User: The target is the T9SS type A sorting domain-containing protein from Chryseobacterium.

Target sequence: MPPGEANQEKATFNVFPNPVAKGNTLYFNRAQGYELYDMSGKLTKKEKNALTIPTSELSSGIYVMKTTDGYTKRIIVK

Starting binder: SLKNLSKKEKRELAEEIVDSMKDDLGDVLEENRDKLVNAMVNIISFIEKGKLIDFGLSVFVDILQKNEDKVDAHKVMGKLVKAIKKLQ

Backbone model:
Amino acid sequence: MPPGEANQEKATFNVFPNPVAKGNTLYFNRAQGYELYDMSGKLTKKEKNALTIPTSELSSGIYVMKTTDGYTKRIIVK
Amino acid sequence: SLKNLSKKEKRELAEEIVDSMKDDLGDVLEENRDKLVNAMVNIISFIEKGKLIDFGLSVFVDILQKNEDKVDAHKVMGKLVKAIKKLQ
């Protein structure tokens, strides 16, 4: 079951747009700390408290985002 | 920074911020004004308490995503995030 199902007052974490065109900003539906890994497992970005992820410095490709609340999201930078 | 705002003051600030995006939101603002203002009141309350912004931002995102054919959601989110950062 997704995190937060036991607490109906709290929306699940989401990030958009996904896929994202390189240079555009990813927006969270709530503030989160996160780590962003490329497909080789290399940590490419980390923030303790963010509303956004800028993508202009990311190579196109697939990334895994892990959040402080335990969410894992696949991010596609086009 | 925000300190000890009354309920009335929070709502007035929330209305000012939401209404400042009227040109970008158009009819979506008219159709969702109470929800957007209430969501902004919640955002202001989280900022005042020094807490992570949670429920109010998700309401904004849901409304924008449901209305992507009518508004530039990316542009509106950019303005929203900028406004939030000015309050912090």

Advisor: Every structure and binding outcome here is computed, not measured.

User: Is the binder mutant I53V/L57A affinity-enhancing, affinity-reducing or neutral?

Advisor: Affinity-reducing, by prediction. Leu57, in the binder's third helix, rests against target Asn29 and Arg30, while loop residue Ile53 grazes Arg30 and Ala31. Shortening both leaves no reliable pose, perhaps through lost packing.

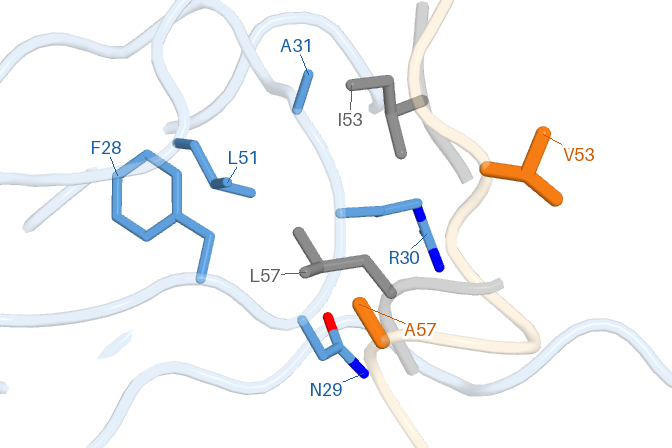
L57A and I53V near target Asn29, Arg30 and Ala31, with old side chains gray, new ones orange and target residues blue. Each close-up shows one of several predicted models, with close polar atoms joined by dashes; the description keeps to bonds found in a majority of the models.

User: Is H74I/G78F a stronger or weaker binder than the starting design?

Advisor: A weaker one, the model predicts, with no dependable pose. In the fourth helix, His74 hydrogen-bonds to the target's Thr25 backbone, which isoleucine's side chain cannot do. Phenylalanine at 78 may also crowd target Tyr27.

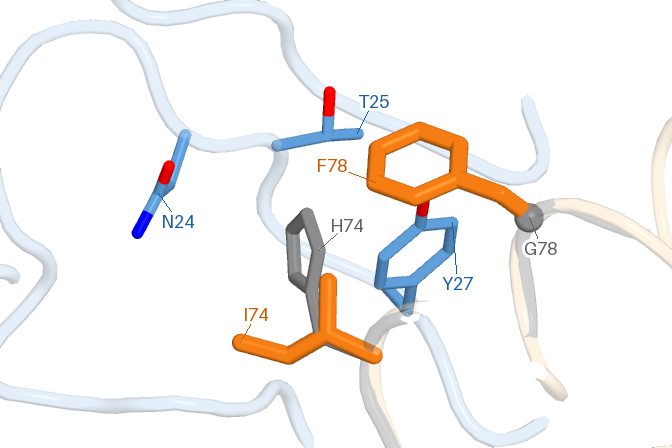
H74I and G78F overlaid on the earlier pose, near target Asn24, Thr25 and Tyr27.

User: Does D54S/H74Q strengthen the binder's hold?

Advisor: Yes, predicted binding is far stronger, and this becomes the working design. Gln74 keeps the bond to target Thr25 and trades contact with Asn24 for Pro17. Ser54 still touches target Arg30, so aspartate's salt bridge appears dispensable. Neither substitution can take sole credit.

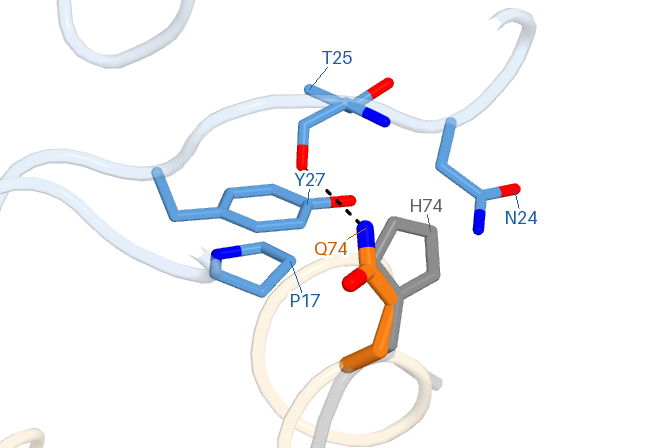
H74Q beside target Pro17, Asn24, Thr25 and Tyr27.

User: Does L57Q/V81W bind more or less avidly than the working design?

Advisor: Far less avidly in the prediction, which finds no convincing pose. Val81 sits against target Tyr27, Leu51 and Thr52, where tryptophan may be too bulky, though replacing Leu57 could also matter.

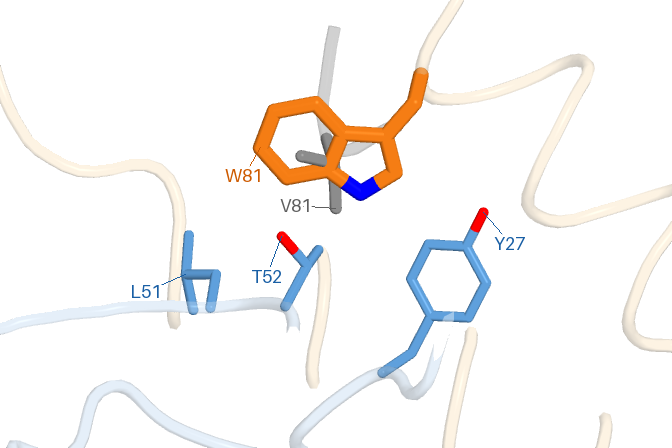
V81W near target Tyr27, Leu51 and Thr52.

User: Would D23N/F55K/V61F leave this binder worse at gripping the target, or better?

Advisor: Much worse, as modelled. Val61 touches target Phe16 and Asn29, and phenylalanine adds Asn14, Val15 and Phe28. However, binder Ser54 leaves target Arg30, Lys55 only brushes the target and Asn23 makes no lasting contact. These contacts hardly explain so large a drop.

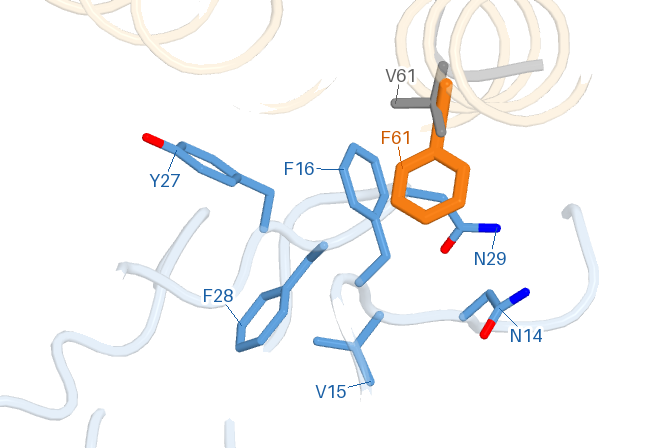
V61F among target Asn14, Val15, Phe16, Phe28 and Asn29.

User: How does S45E/F46E/V61F affect the bound state?

Advisor: It is predicted to be stabilised, and all three substitutions carry forward. Phe61 makes the same broad contacts, and binder Ala73 and Gln74 reach target Phe16. The second-helix glutamates stay off the target. The ring plausibly helps by covering more surface, which would put the previous setback down to D23N or F55K.

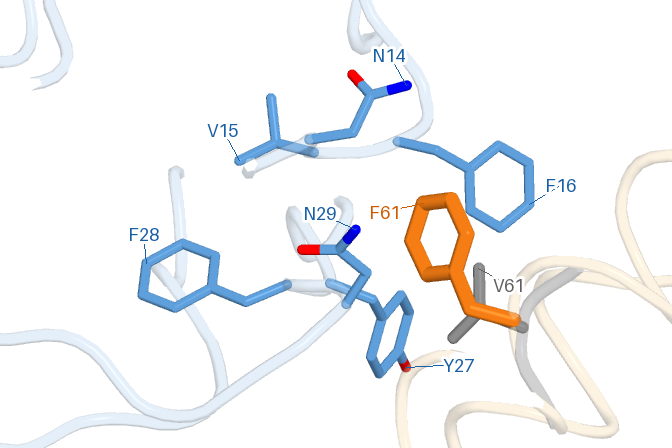
V61F beside target Asn14, Val15, Phe16, Phe28 and Asn29.

User: How would you categorise F61Y/A73E?

Advisor: Strongly affinity-reducing, by prediction. Tyr61 loses the ring's contacts with target Val15 and Phe28. Glu73 still meets target Phe16, but puts a charge against an aromatic ring, probably a poor exchange for alanine's methyl group.

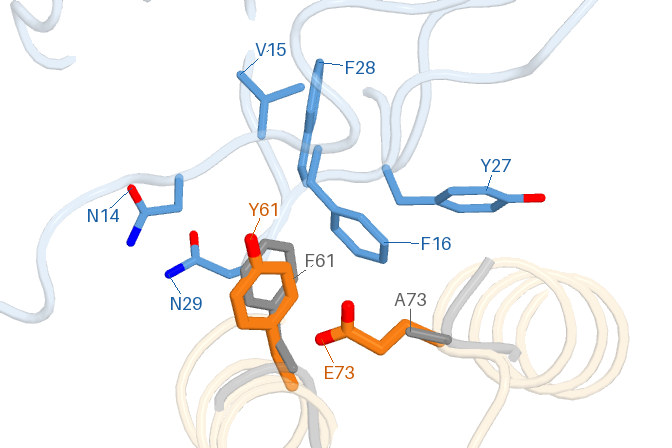
F61Y and A73E near target Val15, Phe16 and Phe28.

User: Is E48A/F55K a stronger binder or a weaker one?

Advisor: Neither; predicted binding is about equal, so the working design stays. Binder position 48 is off the interface, and Lys55 gives up phenylalanine's contact with target Gln8. Its tolerance here casts suspicion on D23N earlier, although the background differs.

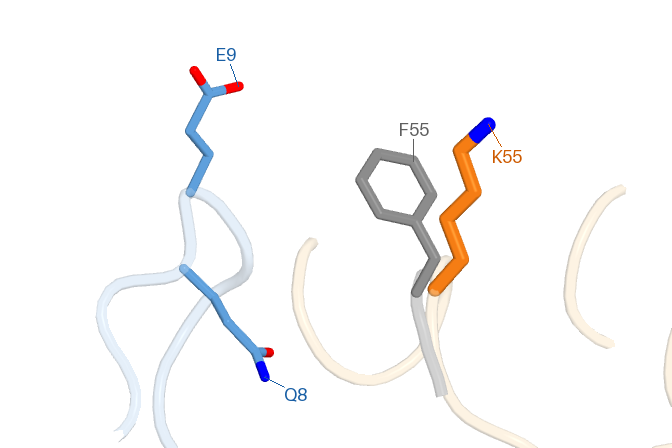
F55K near target Gln8 and Glu9.

User: Does F61I/A73Y strengthen the hold?

Advisor: No, modelled binding is far weaker, with no trustworthy pose. Both binder positions border target Phe16. Isoleucine probably covers less than the ring did, while tyrosine may not fit alanine's space.

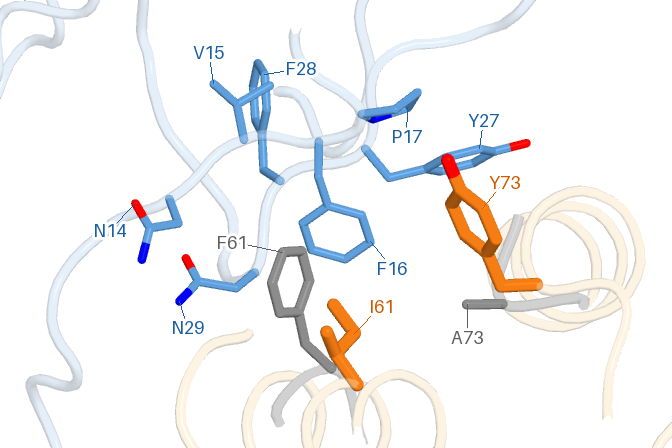
F61I and A73Y around target Phe16.

User: Does F61Y/E68A bind more or less avidly?

Advisor: More avidly, the model predicts, making this the working design. Tyr61 contacts target Asn14, Phe16, Phe28 and Asn29, losing only Val15. Glu68 had skimmed target Phe16, whereas alanine stays clear. Removing a charge there may help, and tyrosine's acceptance points to Glu73 as the earlier problem.

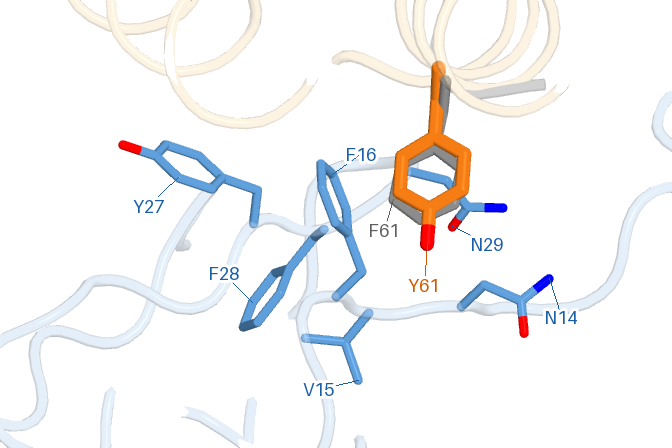
F61Y among target Asn14, Phe16, Phe28 and Asn29.

User: Would Y61I/M77V be a worse binder or a better one?

Advisor: Far worse, by prediction. Ile61 loses target Asn14 and Phe28, although Val77 retains methionine's partners, Phe16 and Tyr27. Binder Ala73, Val81 and Ile84 each lose a contact too, suggesting that the smaller side chains loosen the fourth helix's fit.

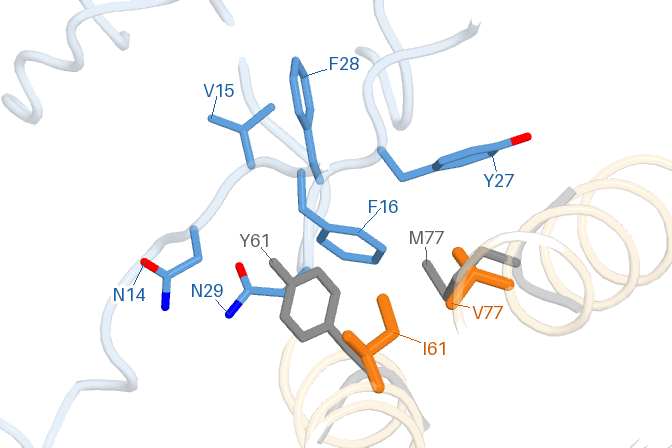
Y61I and M77V near target Asn14, Phe16, Tyr27 and Phe28.

User: What does I53E/S54E do to the bound state?

Advisor: It is greatly destabilised in the model. Ile53 lies against target Leu51 and forms a backbone hydrogen bond with Ala31, and glutamate loses both. Position 54 shifts from target Arg30 to Lys10. The charges seem to unseat this binder loop.

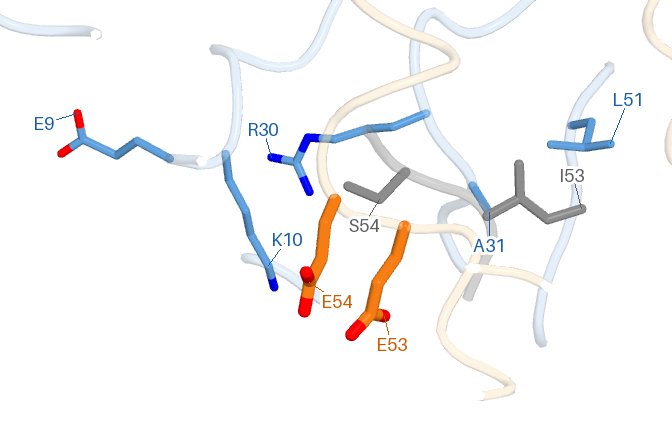
I53E and S54E near target Lys10, Arg30, Ala31 and Leu51.

User: Which category fits L57E/Y61E?

Advisor: Sharply affinity-reducing, the model says, and no credible pose emerges. Leu57 covers target Asn29 and Arg30, and Tyr61 meets Phe16 and Phe28. Burying two carboxylates in their place is probably costly.

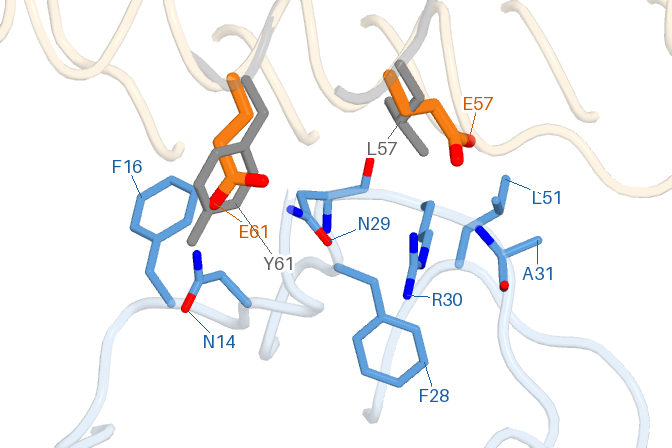
L57E and Y61E overlaid on the earlier pose, near target Phe16, Phe28, Asn29 and Arg30.

User: Is F55W/S58E stronger or weaker?

Advisor: Neither; it is predicted to bind about equally and is not kept. Glu58 preserves serine's backbone bond with target Asn29 and adds a salt bridge to Arg30, while Trp55 just grazes Lys10. Competition from water may make that bridge worth little.

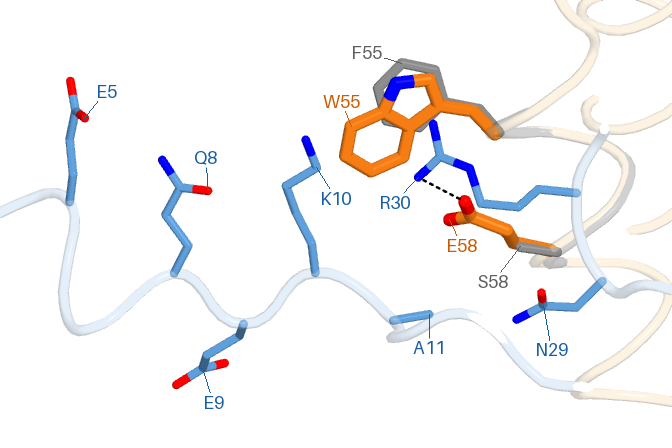
S58E and F55W near target Lys10, Asn29 and Arg30.

User: Does L57G/Y61H/V81W strengthen the hold?

Advisor: No, predicted binding weakens greatly, and the pose is uncertain. Glycine removes the side chain facing target Asn29, histidine shrinks the ring beside Phe16, and tryptophan may crowd Tyr27. Any of them could be responsible.

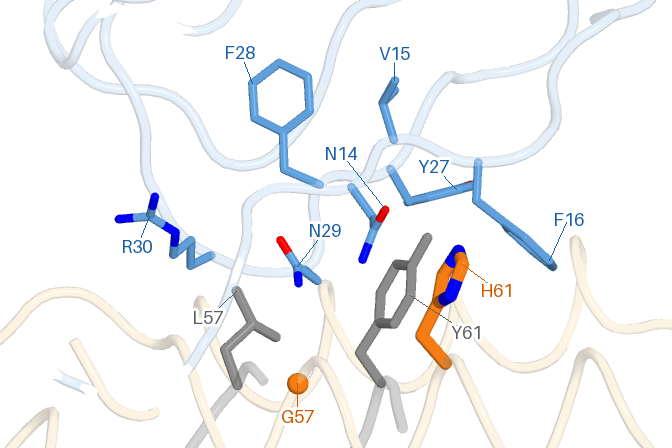
Y61H and L57G near target Phe16, Asn29 and Arg30.

User: Does F55Q/S58Y bind more or less avidly?

Advisor: Far less avidly, as computed, without a reliable pose. Binder position 55 has tolerated other substitutions, so Tyr58 is the likelier cause. Its rigid ring may obstruct the backbone pairing with target Asn29 that serine and glutamate both allow.

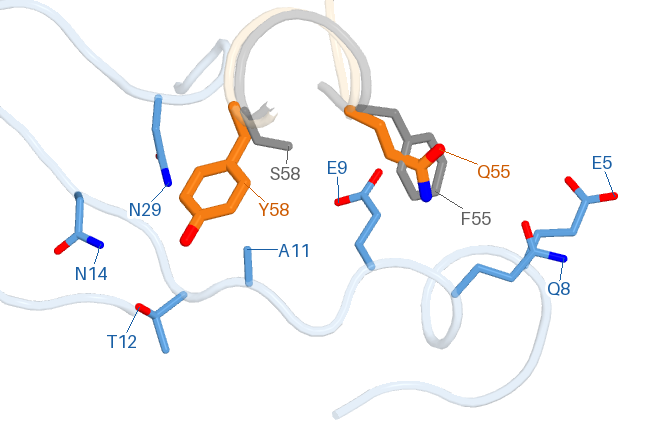
S58Y and F55Q overlaid on the earlier pose, near target Gln8, Asn14 and Asn29.

User: Would L52F/L57H be worse at holding the target, or better?

Advisor: Better, by prediction, and both are kept. Phe52 retains leucine's contacts with target Ala31 and Asn49. His57 keeps target Asn29, trades Arg30 for Leu51 and hydrogen-bonds to the Phe28 backbone. A ring that both packs and bonds may suit this site, though Phe52 could share the credit.

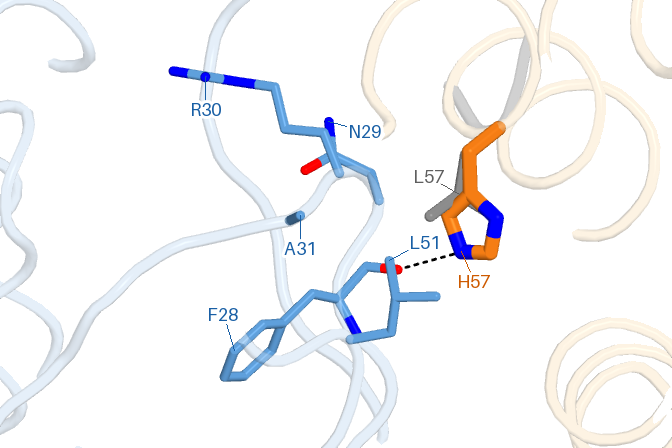
L57H beside target Phe28, Asn29, Arg30 and Leu51.

User: Which design is best overall, and what does this target want?

Advisor: That last mutant, predicted to bind far better than the start, with a confidently modelled interface. It carries S45E, F46E, L52F, D54S, L57H, V61Y, E68A and H74Q.

Final binder: SLKNLSKKEKRELAEEIVDSMKDDLGDVLEENRDKLVNAMVNIIEEIEKGKFISFGHSVFYDILQKNADKVDAQKVMGKLVKAIKKLQ

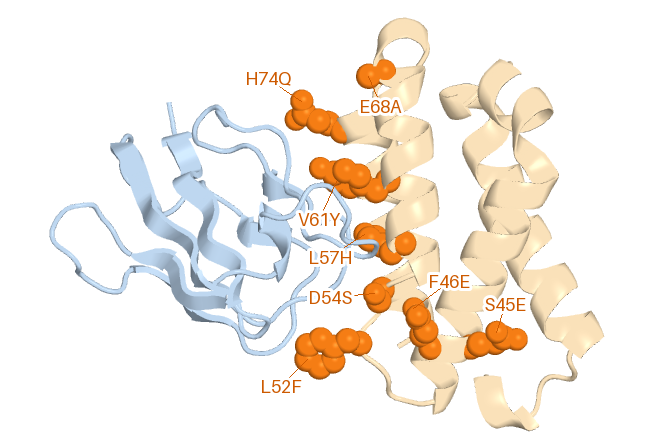
The final complex, with the target pale blue, the binder pale orange and side chains that differ from the start as orange spheres.

The predictions favor tyrosine or phenylalanine at binder position 61, against target Phe16 and Phe28. Around Phe16 they also favor small Ala73, polar Gln74 and Met77, with compact Val81 on target Tyr27 and Thr52 and Ile84 on Leu51. Along target Phe28 to Ala31, they favor hydrophobic residues at binder 52 and 53, histidine at 57, and backbone hydrogen bonds from 53 and 58. Salt bridges to target Arg30 appear optional.

They disfavor glutamate at binder 53, 57, 61 or 73, very small residues at 57, isoleucine at 61, and large rings at 58, 73, 78 or 81. Each of these preferences is inferred from substitutions made in combination.